Designing a minibinder for a Myxococcales acyl-CoA dehydrogenase

The target is acyl-CoA dehydrogenase from a Myxococcales bacterium, possibly a single domain of it: MSSEHDISPLARRCERLADDLLIIASESPALDAPPQVVALYGKLREAVAERTGEAPLFAVPRFGAGGGGTYGELALFAGQLAEVSATHAPG

The starting minibinder is: DIMKLYLFLLYYLEIRSTIDDVKMSIERKESESIIEPYINLVKDLQKDFEDAYKEIKDDEEHKEIIKEIYEEYKKLMKKYEELLEKDQ

The predicted pose of the binder on its target:
């Protein structure tokens, strides 16, 4: 249990967020995501970074105070989180 | 307003996705320390979902889809609570 790295559930979570954001982005890709959506993305990014370190996430942004993105952008970035999480998940 | 509707929809989708993850973790017999954060996430999302609902419940333009989502959410939560009781 406490093997320190259980990325499989995290990878699934990232993938599902990406899929959920894509549903909205298919209708309104350029609509700015509200802070609550940015926070959801941010929590997952930090969880992935805790498992993988920052090096695999060099192209996956962190949003600071006042930062954010559109639903289309966050869907893309959440997909990148899912891919990083999956490639660091033990088989 | 469309921004509020999409936030409401996203919270529903996130609850559904997180519950699916809890179901999978139980099926895979993963430990409580792996499952518990997702159970807590469902609780947090449920609070956010109910708040988002309060913001859009009087939206006449989208009232039918809002009602459908809320009804599906109630069904989902009932099945989820039964799942948690069975796992005890």
């Amino acid at each position: 249990m406490s093997s320190e790295h259980d990325i499989s559930p995290l990878a699934r979570r990232c993938e599902r967020l990406a899929d959920d954001l894509l549903i909205i982005a298919s209708e309104s890709p350029a609509l700015d995501a509200p802070p609550q959506v940015v926070a959801l993305y941010g929590k997952l990014r930090e969880a992935v970074a805790e498992r993988t370190g920052e090096a695999p996430l060099f192209a996956v942004p962190r949003f600071g105070a006042g930062g954010g993105g559109t639903y289309g952008e966050l869907a893309l970035f959440a997909g990148q989180l899912a891919e990083v999480s999956a490639t660091h998940a033990p088989g | 307003d469309i921004m509020k509707l999409y936030l409401f929809l996203l919270y529903y989708l996130e609850i559904r996705s997180t519950i699916d993850d809890v179901k999978m973790s139980i099926e895979r017999k993963e430990s409580e320390s792996i499952i518990e954060p997702y159970i807590n996430l469902v609780k947090d999302l449920q609070k956010d979902f109910e708040d988002a609902y309060k913001e859009i419940k009087d939206d006449e333009e989208h009232k039918e889809i809002i009602k459908e989502i809320y009804e599906e959410y109630k069904k989902l939560m009932k099945k989820y609570e039964e799942l948690l009781e069975k796992d005890q």

Every structure and outcome here comes from comparing computed models of the complex, and none is measured.

Trial 1. E14N replaces an acidic residue in the binder's first helix with a shorter, neutral one. The starting design, our first working design, has no reliable placement on the target, so E14 has no known partners. With E14N included, the binder is predicted to underperform the working design. The variant cannot be placed either, leaving no contacts to explain the result.

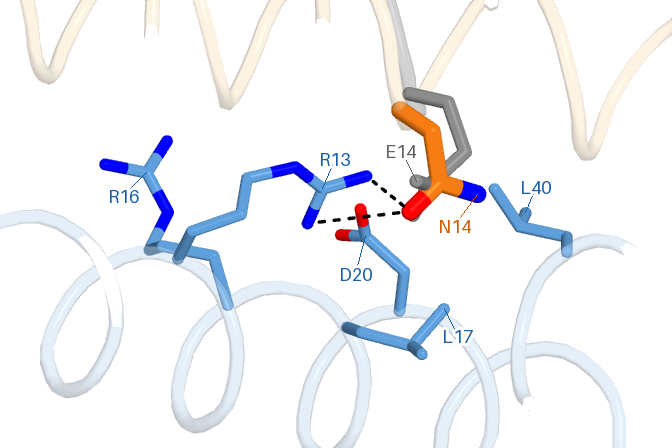
E14N near target R13, R16, L17, D20 and L40, with the old side chain in gray, the new one in orange and target residues in blue. Here and below, any dashes link polar atoms that lie close in one sampled model; the text counts only contacts that most of the models share.

Trial 2. Y6L and M24E remove an aromatic ring and add a negative charge in the first helix, at positions with no established contacts. The prediction for the pair: a worse binder. The binding geometry stays uncertain, and neither mutation can be singled out.

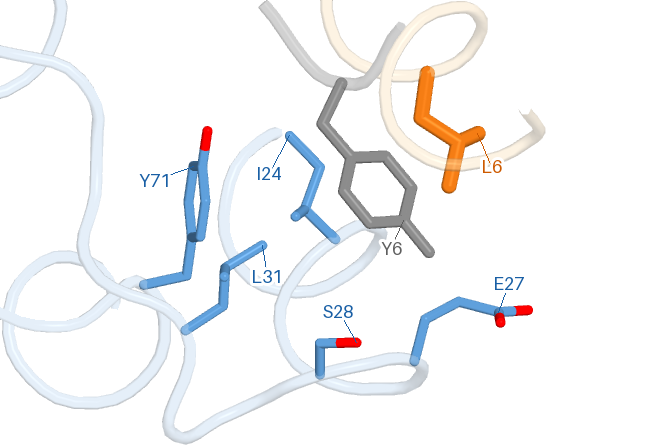
Y6L with target I24, E27, S28, L31 and Y71.

Trial 3. L13N makes a hydrophobic position in the first helix polar, again with no known partners for the old residue. The L13N variant is modelled to engage the target less strongly than the working design. No dependable pose emerges to show why.

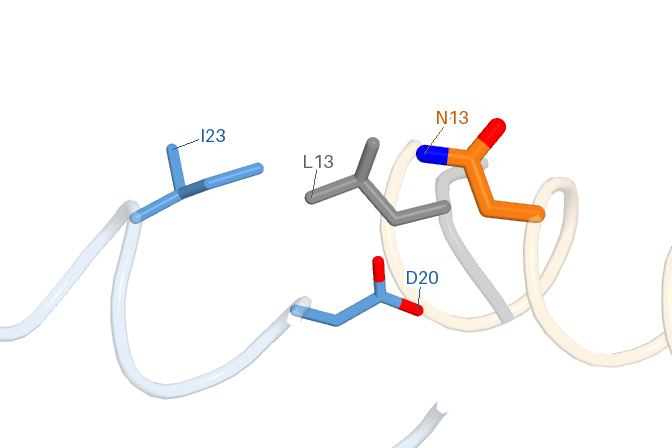
L13N with target D20 and I23.

Trial 4. L13P puts proline in place of the same leucine. Following L13P, the binder is expected to bind less tightly, and its position remains unresolved. Proline lacks the backbone NH that a helix needs for hydrogen bonding, which may contribute.

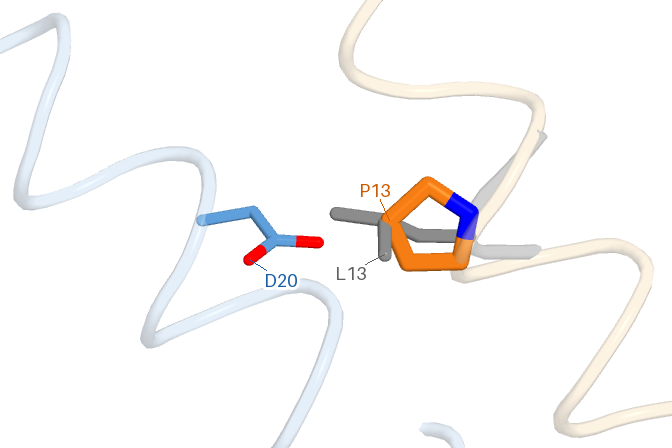
L13P with target D20.

Trial 5. L10F swaps another first-helix leucine, also without assigned contacts, for a larger aromatic residue. With L10F included, the binder is predicted to outbind the working design by a wide margin. A credible pose now appears, with F10 against target L17, L21, I24, V37 and L40. The ring probably fills this hydrophobic patch well enough to anchor the helix. L10F joins the working design.

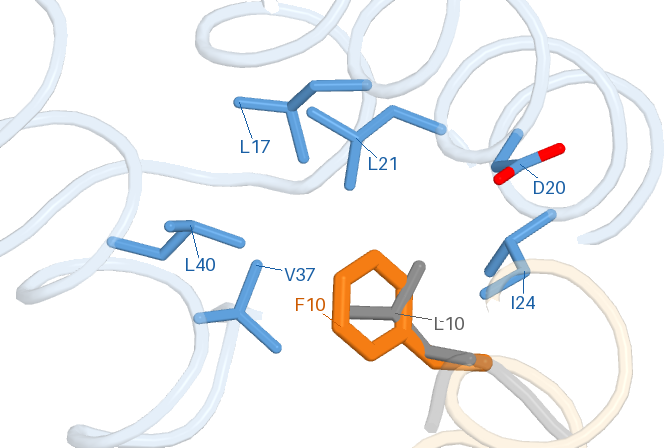
L10F with target L17, D20, L21, I24, V37 and L40.

Trial 6. I2T and R16Y alter first-helix residues at the fringe of the interface, where binder I2 grazes target L31 and binder R16 grazes target I23. The computed result: a worse binder. T2 still brushes L31, Y16 finds no lasting partner, and binder Y6 loses its packing against target S28. These small shifts do not reveal which mutation is responsible.

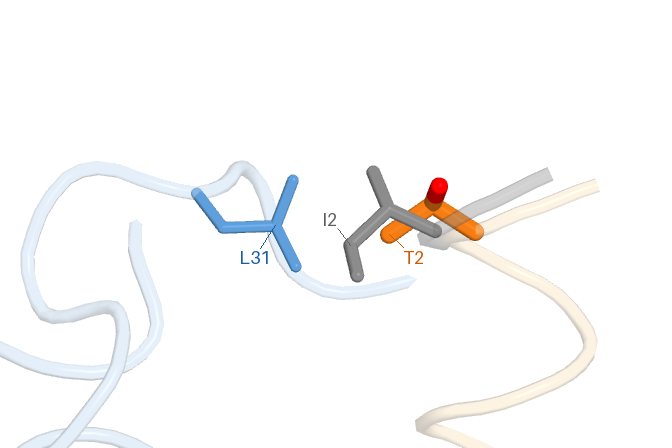
I2T with target L31.

Trial 7. L9P and L13F change neighbouring turns of the first helix. Binder L9 lightly touches target I24, while binder L13 rests against target D20 and I23. This variant is predicted to engage the target far less strongly than the working design, and it no longer has a reliable pose. Proline may distort the helix beside F10, or phenylalanine may fit poorly at position 13.

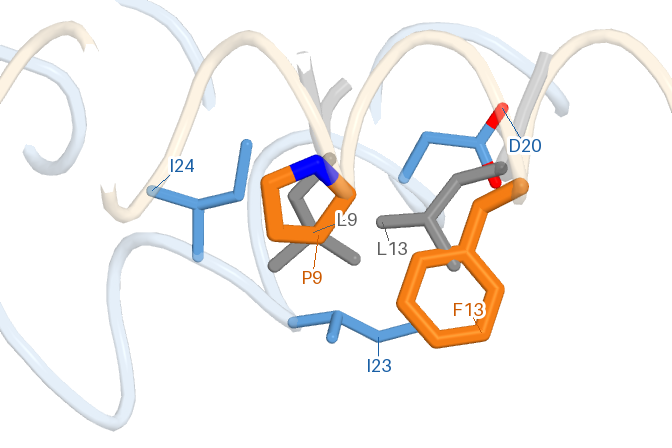
L9P and L13F with target D20, I23 and I24.

Trial 8. E14D shortens a binder side chain that forms a salt bridge with target R13 while lying near the similarly charged target D20. Following E14D, the binder is expected to bind less tightly. D14 keeps both relationships, and binder F10 adds packing on target D20, so the contacts offer no clear explanation. Aspartate's lower helix propensity is one possibility.

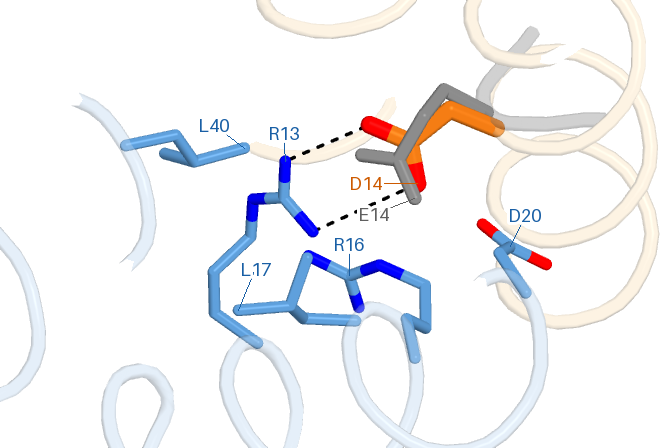
E14D with target R13, R16, L17, D20 and L40.

Trial 9. Y6L and Y11L replace two tyrosines in the first helix. Binder Y6 lies against target I24, S28, L31 and Y71 and hydrogen bonds to S28, whereas Y11 only skims target Q36. With both mutations, the binder is predicted to track the working design closely. L6 retains only I24, and L11 has no persistent contact. Binder L9, F10 and E14 gain packing on target I24, D20 and L17, respectively, which may compensate. The working design keeps its tyrosines.

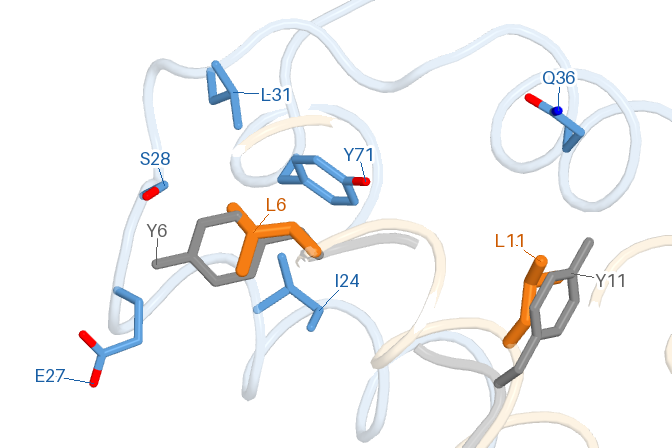
Y6L and Y11L with target I24, E27, S28, L31, Q36 and Y71.

Trial 10. L13A trims the binder leucine that sits against target D20 and I23 to a methyl group. The prediction: a much worse binder, with no dependable pose. Alanine suits helices, so lost side-chain packing is the likelier cause. This also fits the earlier setbacks with asparagine and proline here.

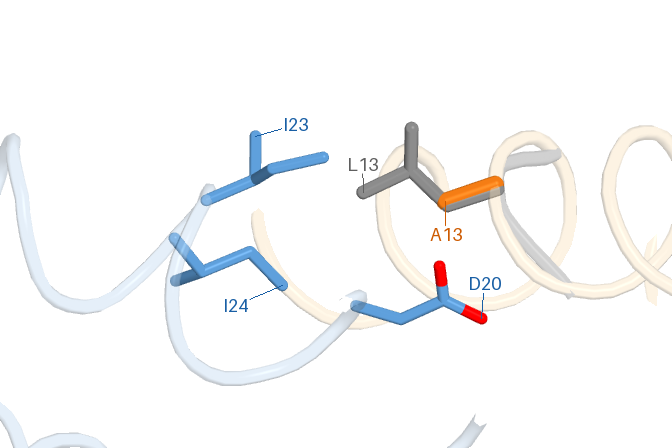
L13A with target D20, I23 and I24.

Trial 11. P37F and Y38F fall in the binder's second helix, where P37 makes no sustained contact and Y38 hydrogen bonds to target R12. The variant is modelled to engage the target more strongly than the working design. The pose shifts, with F37 meeting target K43, L44 and A47, and F38 meeting target P9 and R13. Binder F10 gains target D20 and binder E14 gains target L17 and D20, while binder Y6 lets go of target I24 and S28. Added nonpolar packing may outweigh the lost hydrogen bonds, and removing proline may steady the helix. Neither mutation is tested alone, and both are carried forward.

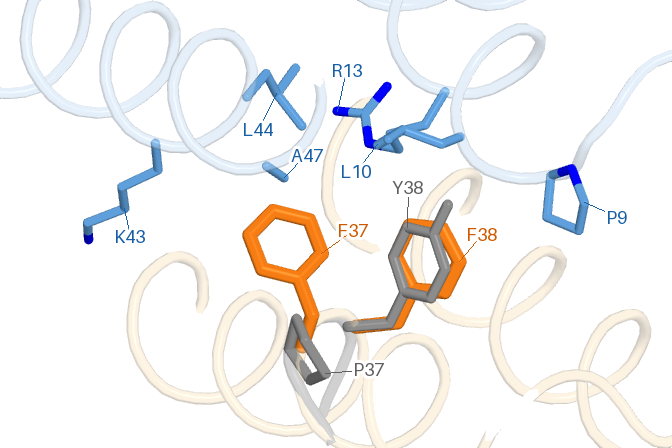
P37F and Y38F with target P9, L10, R13, K43, L44 and A47.

Trial 12. E30D shortens an acidic residue in a binder loop, where it leans on target P9. Following E30D, the binder is expected to bind about as tightly as the working design. D30 instead hydrogen bonds to target H5, and binder I34 picks up target D6. The exchange seems roughly even, and E30 stays.

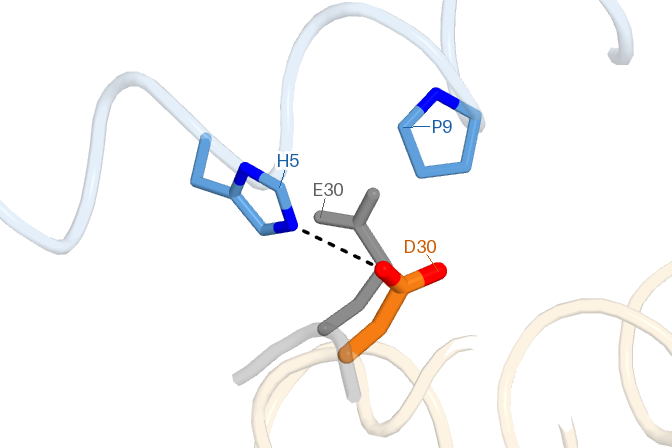
E30D with target H5 and P9.

Trial 13. L7N and D44G affect both helices. Binder L7 packs against target P34, and binder D44 forms a salt bridge with target K43. With these included, the binder is predicted to underperform the working design. N7 hydrogen bonds to target Y71, but G44 has no regular partner. Binder Y11 gains target V37, binder Y6 loses target E27, and binder R28 comes near the like charge of target R12. Lost packing, the broken salt bridge or glycine's flexibility could each contribute.

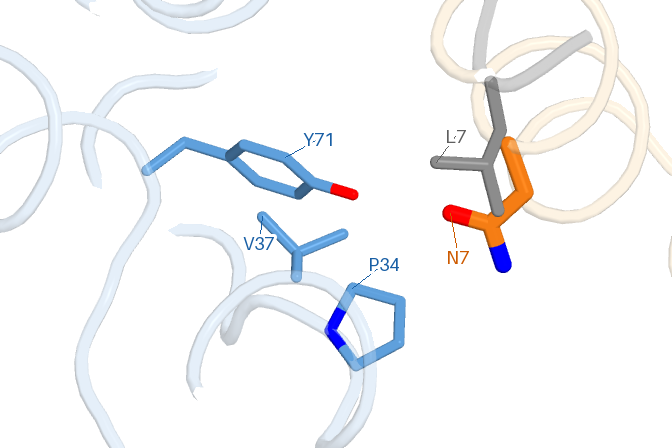
L7N with target P34, V37 and Y71.

Trial 14. D44Y replaces that same salt-bridging aspartate with an aromatic residue. The computed result: essentially no change in binding. Y44 packs against target K43 and binder Y11 gains target Q36, while binder D21, F37 and L41 lose packing on target R13, K43 and L40, respectively. The salt bridge therefore looks replaceable, at least by a residue that still reaches the lysine. The working design retains D44.

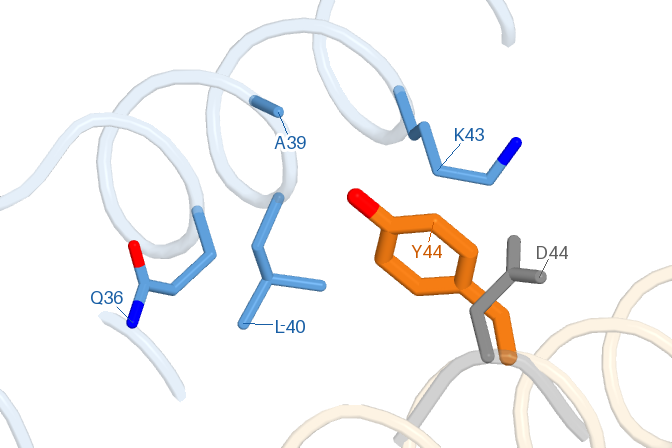
D44Y with target Q36, A39, L40 and K43.

Trial 15. M3I puts a branched side chain near the start of the first helix, where methionine rests on target L31. The M3I variant is predicted to engage the target about as strongly as the working design. I3 also rests on L31, apparently doing the same job, and is not adopted.

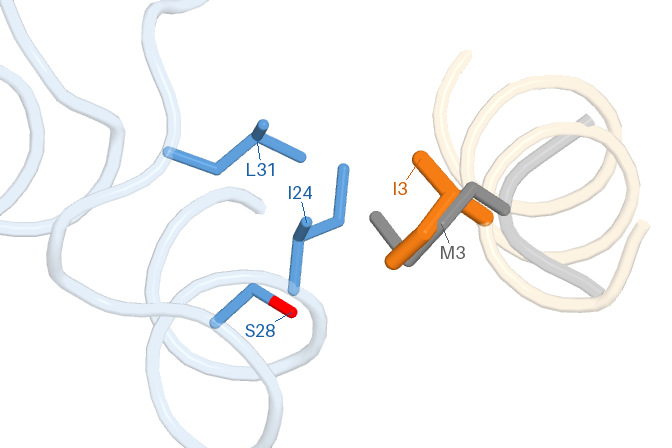
M3I with target I24, S28 and L31.

Trial 16. M3A cuts the same methionine, which contacts target L31, down to alanine. Following M3A, the binder is expected to bind more tightly. A3 now just grazes L31, while binder Y6 gains packing on target I24, S28 and L31. Binder L41 and D48 lose target L40 and Q36, respectively. A small residue may let Y6 settle against the target in a way that methionine and isoleucine do not. M3A is kept.

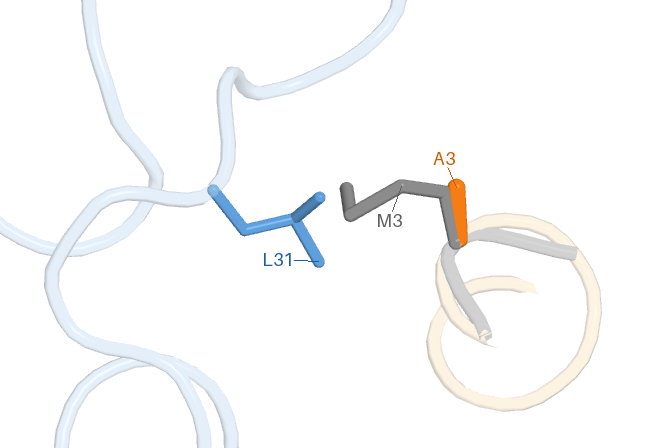
M3A with target L31.

The best design overall carries M3A, L10F, P37F and Y38F, and is predicted to bind far better than the start, with a confidently modelled interface: DIAKLYLFLFYYLEIRSTIDDVKMSIERKESESIIEFFINLVKDLQKDFEDAYKEIKDDEEHKEIIKEIYEEYKKLMKKYEELLEKDQ

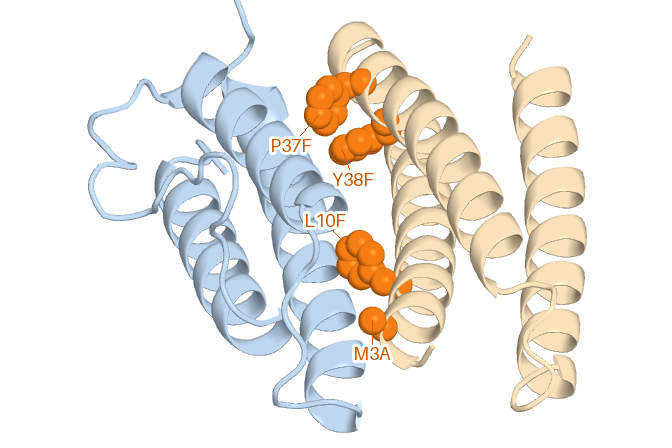
The final complex, with the target in pale blue, the binder in pale orange and side chains that differ from the start as orange spheres.

The predictions favor a hydrophobic anchor on the binder's first helix: phenylalanine at position 10, against target L17, L21, I24, V37, L40 and Y71, supported by leucine at 13 against target D20 and I23. At position 3 they favor a small residue, which seems to leave room for binder Y6, although leucine at 6 is tolerated alongside Y11L. On the second helix they favor phenylalanines at 37 and 38 as a pair, finally covering target L10, L44 and A47, and target P9 and R13, respectively.

The target's arginines suit acidic partners. In the final model, binder E14 pairs with target R13, binder D20 with target R16, binder E30 with target R12, and binder D21 with all of these arginines, though binder positions 20 and 21 are untested. Glutamate is preferred over aspartate at 14, while position 30 accepts either and position 44 accepts aspartate or tyrosine. The predictions argue against shrinking L13 or making it polar, against proline within the first helix, and, more tentatively, against the paired changes I2T with R16Y and L7N with D44G.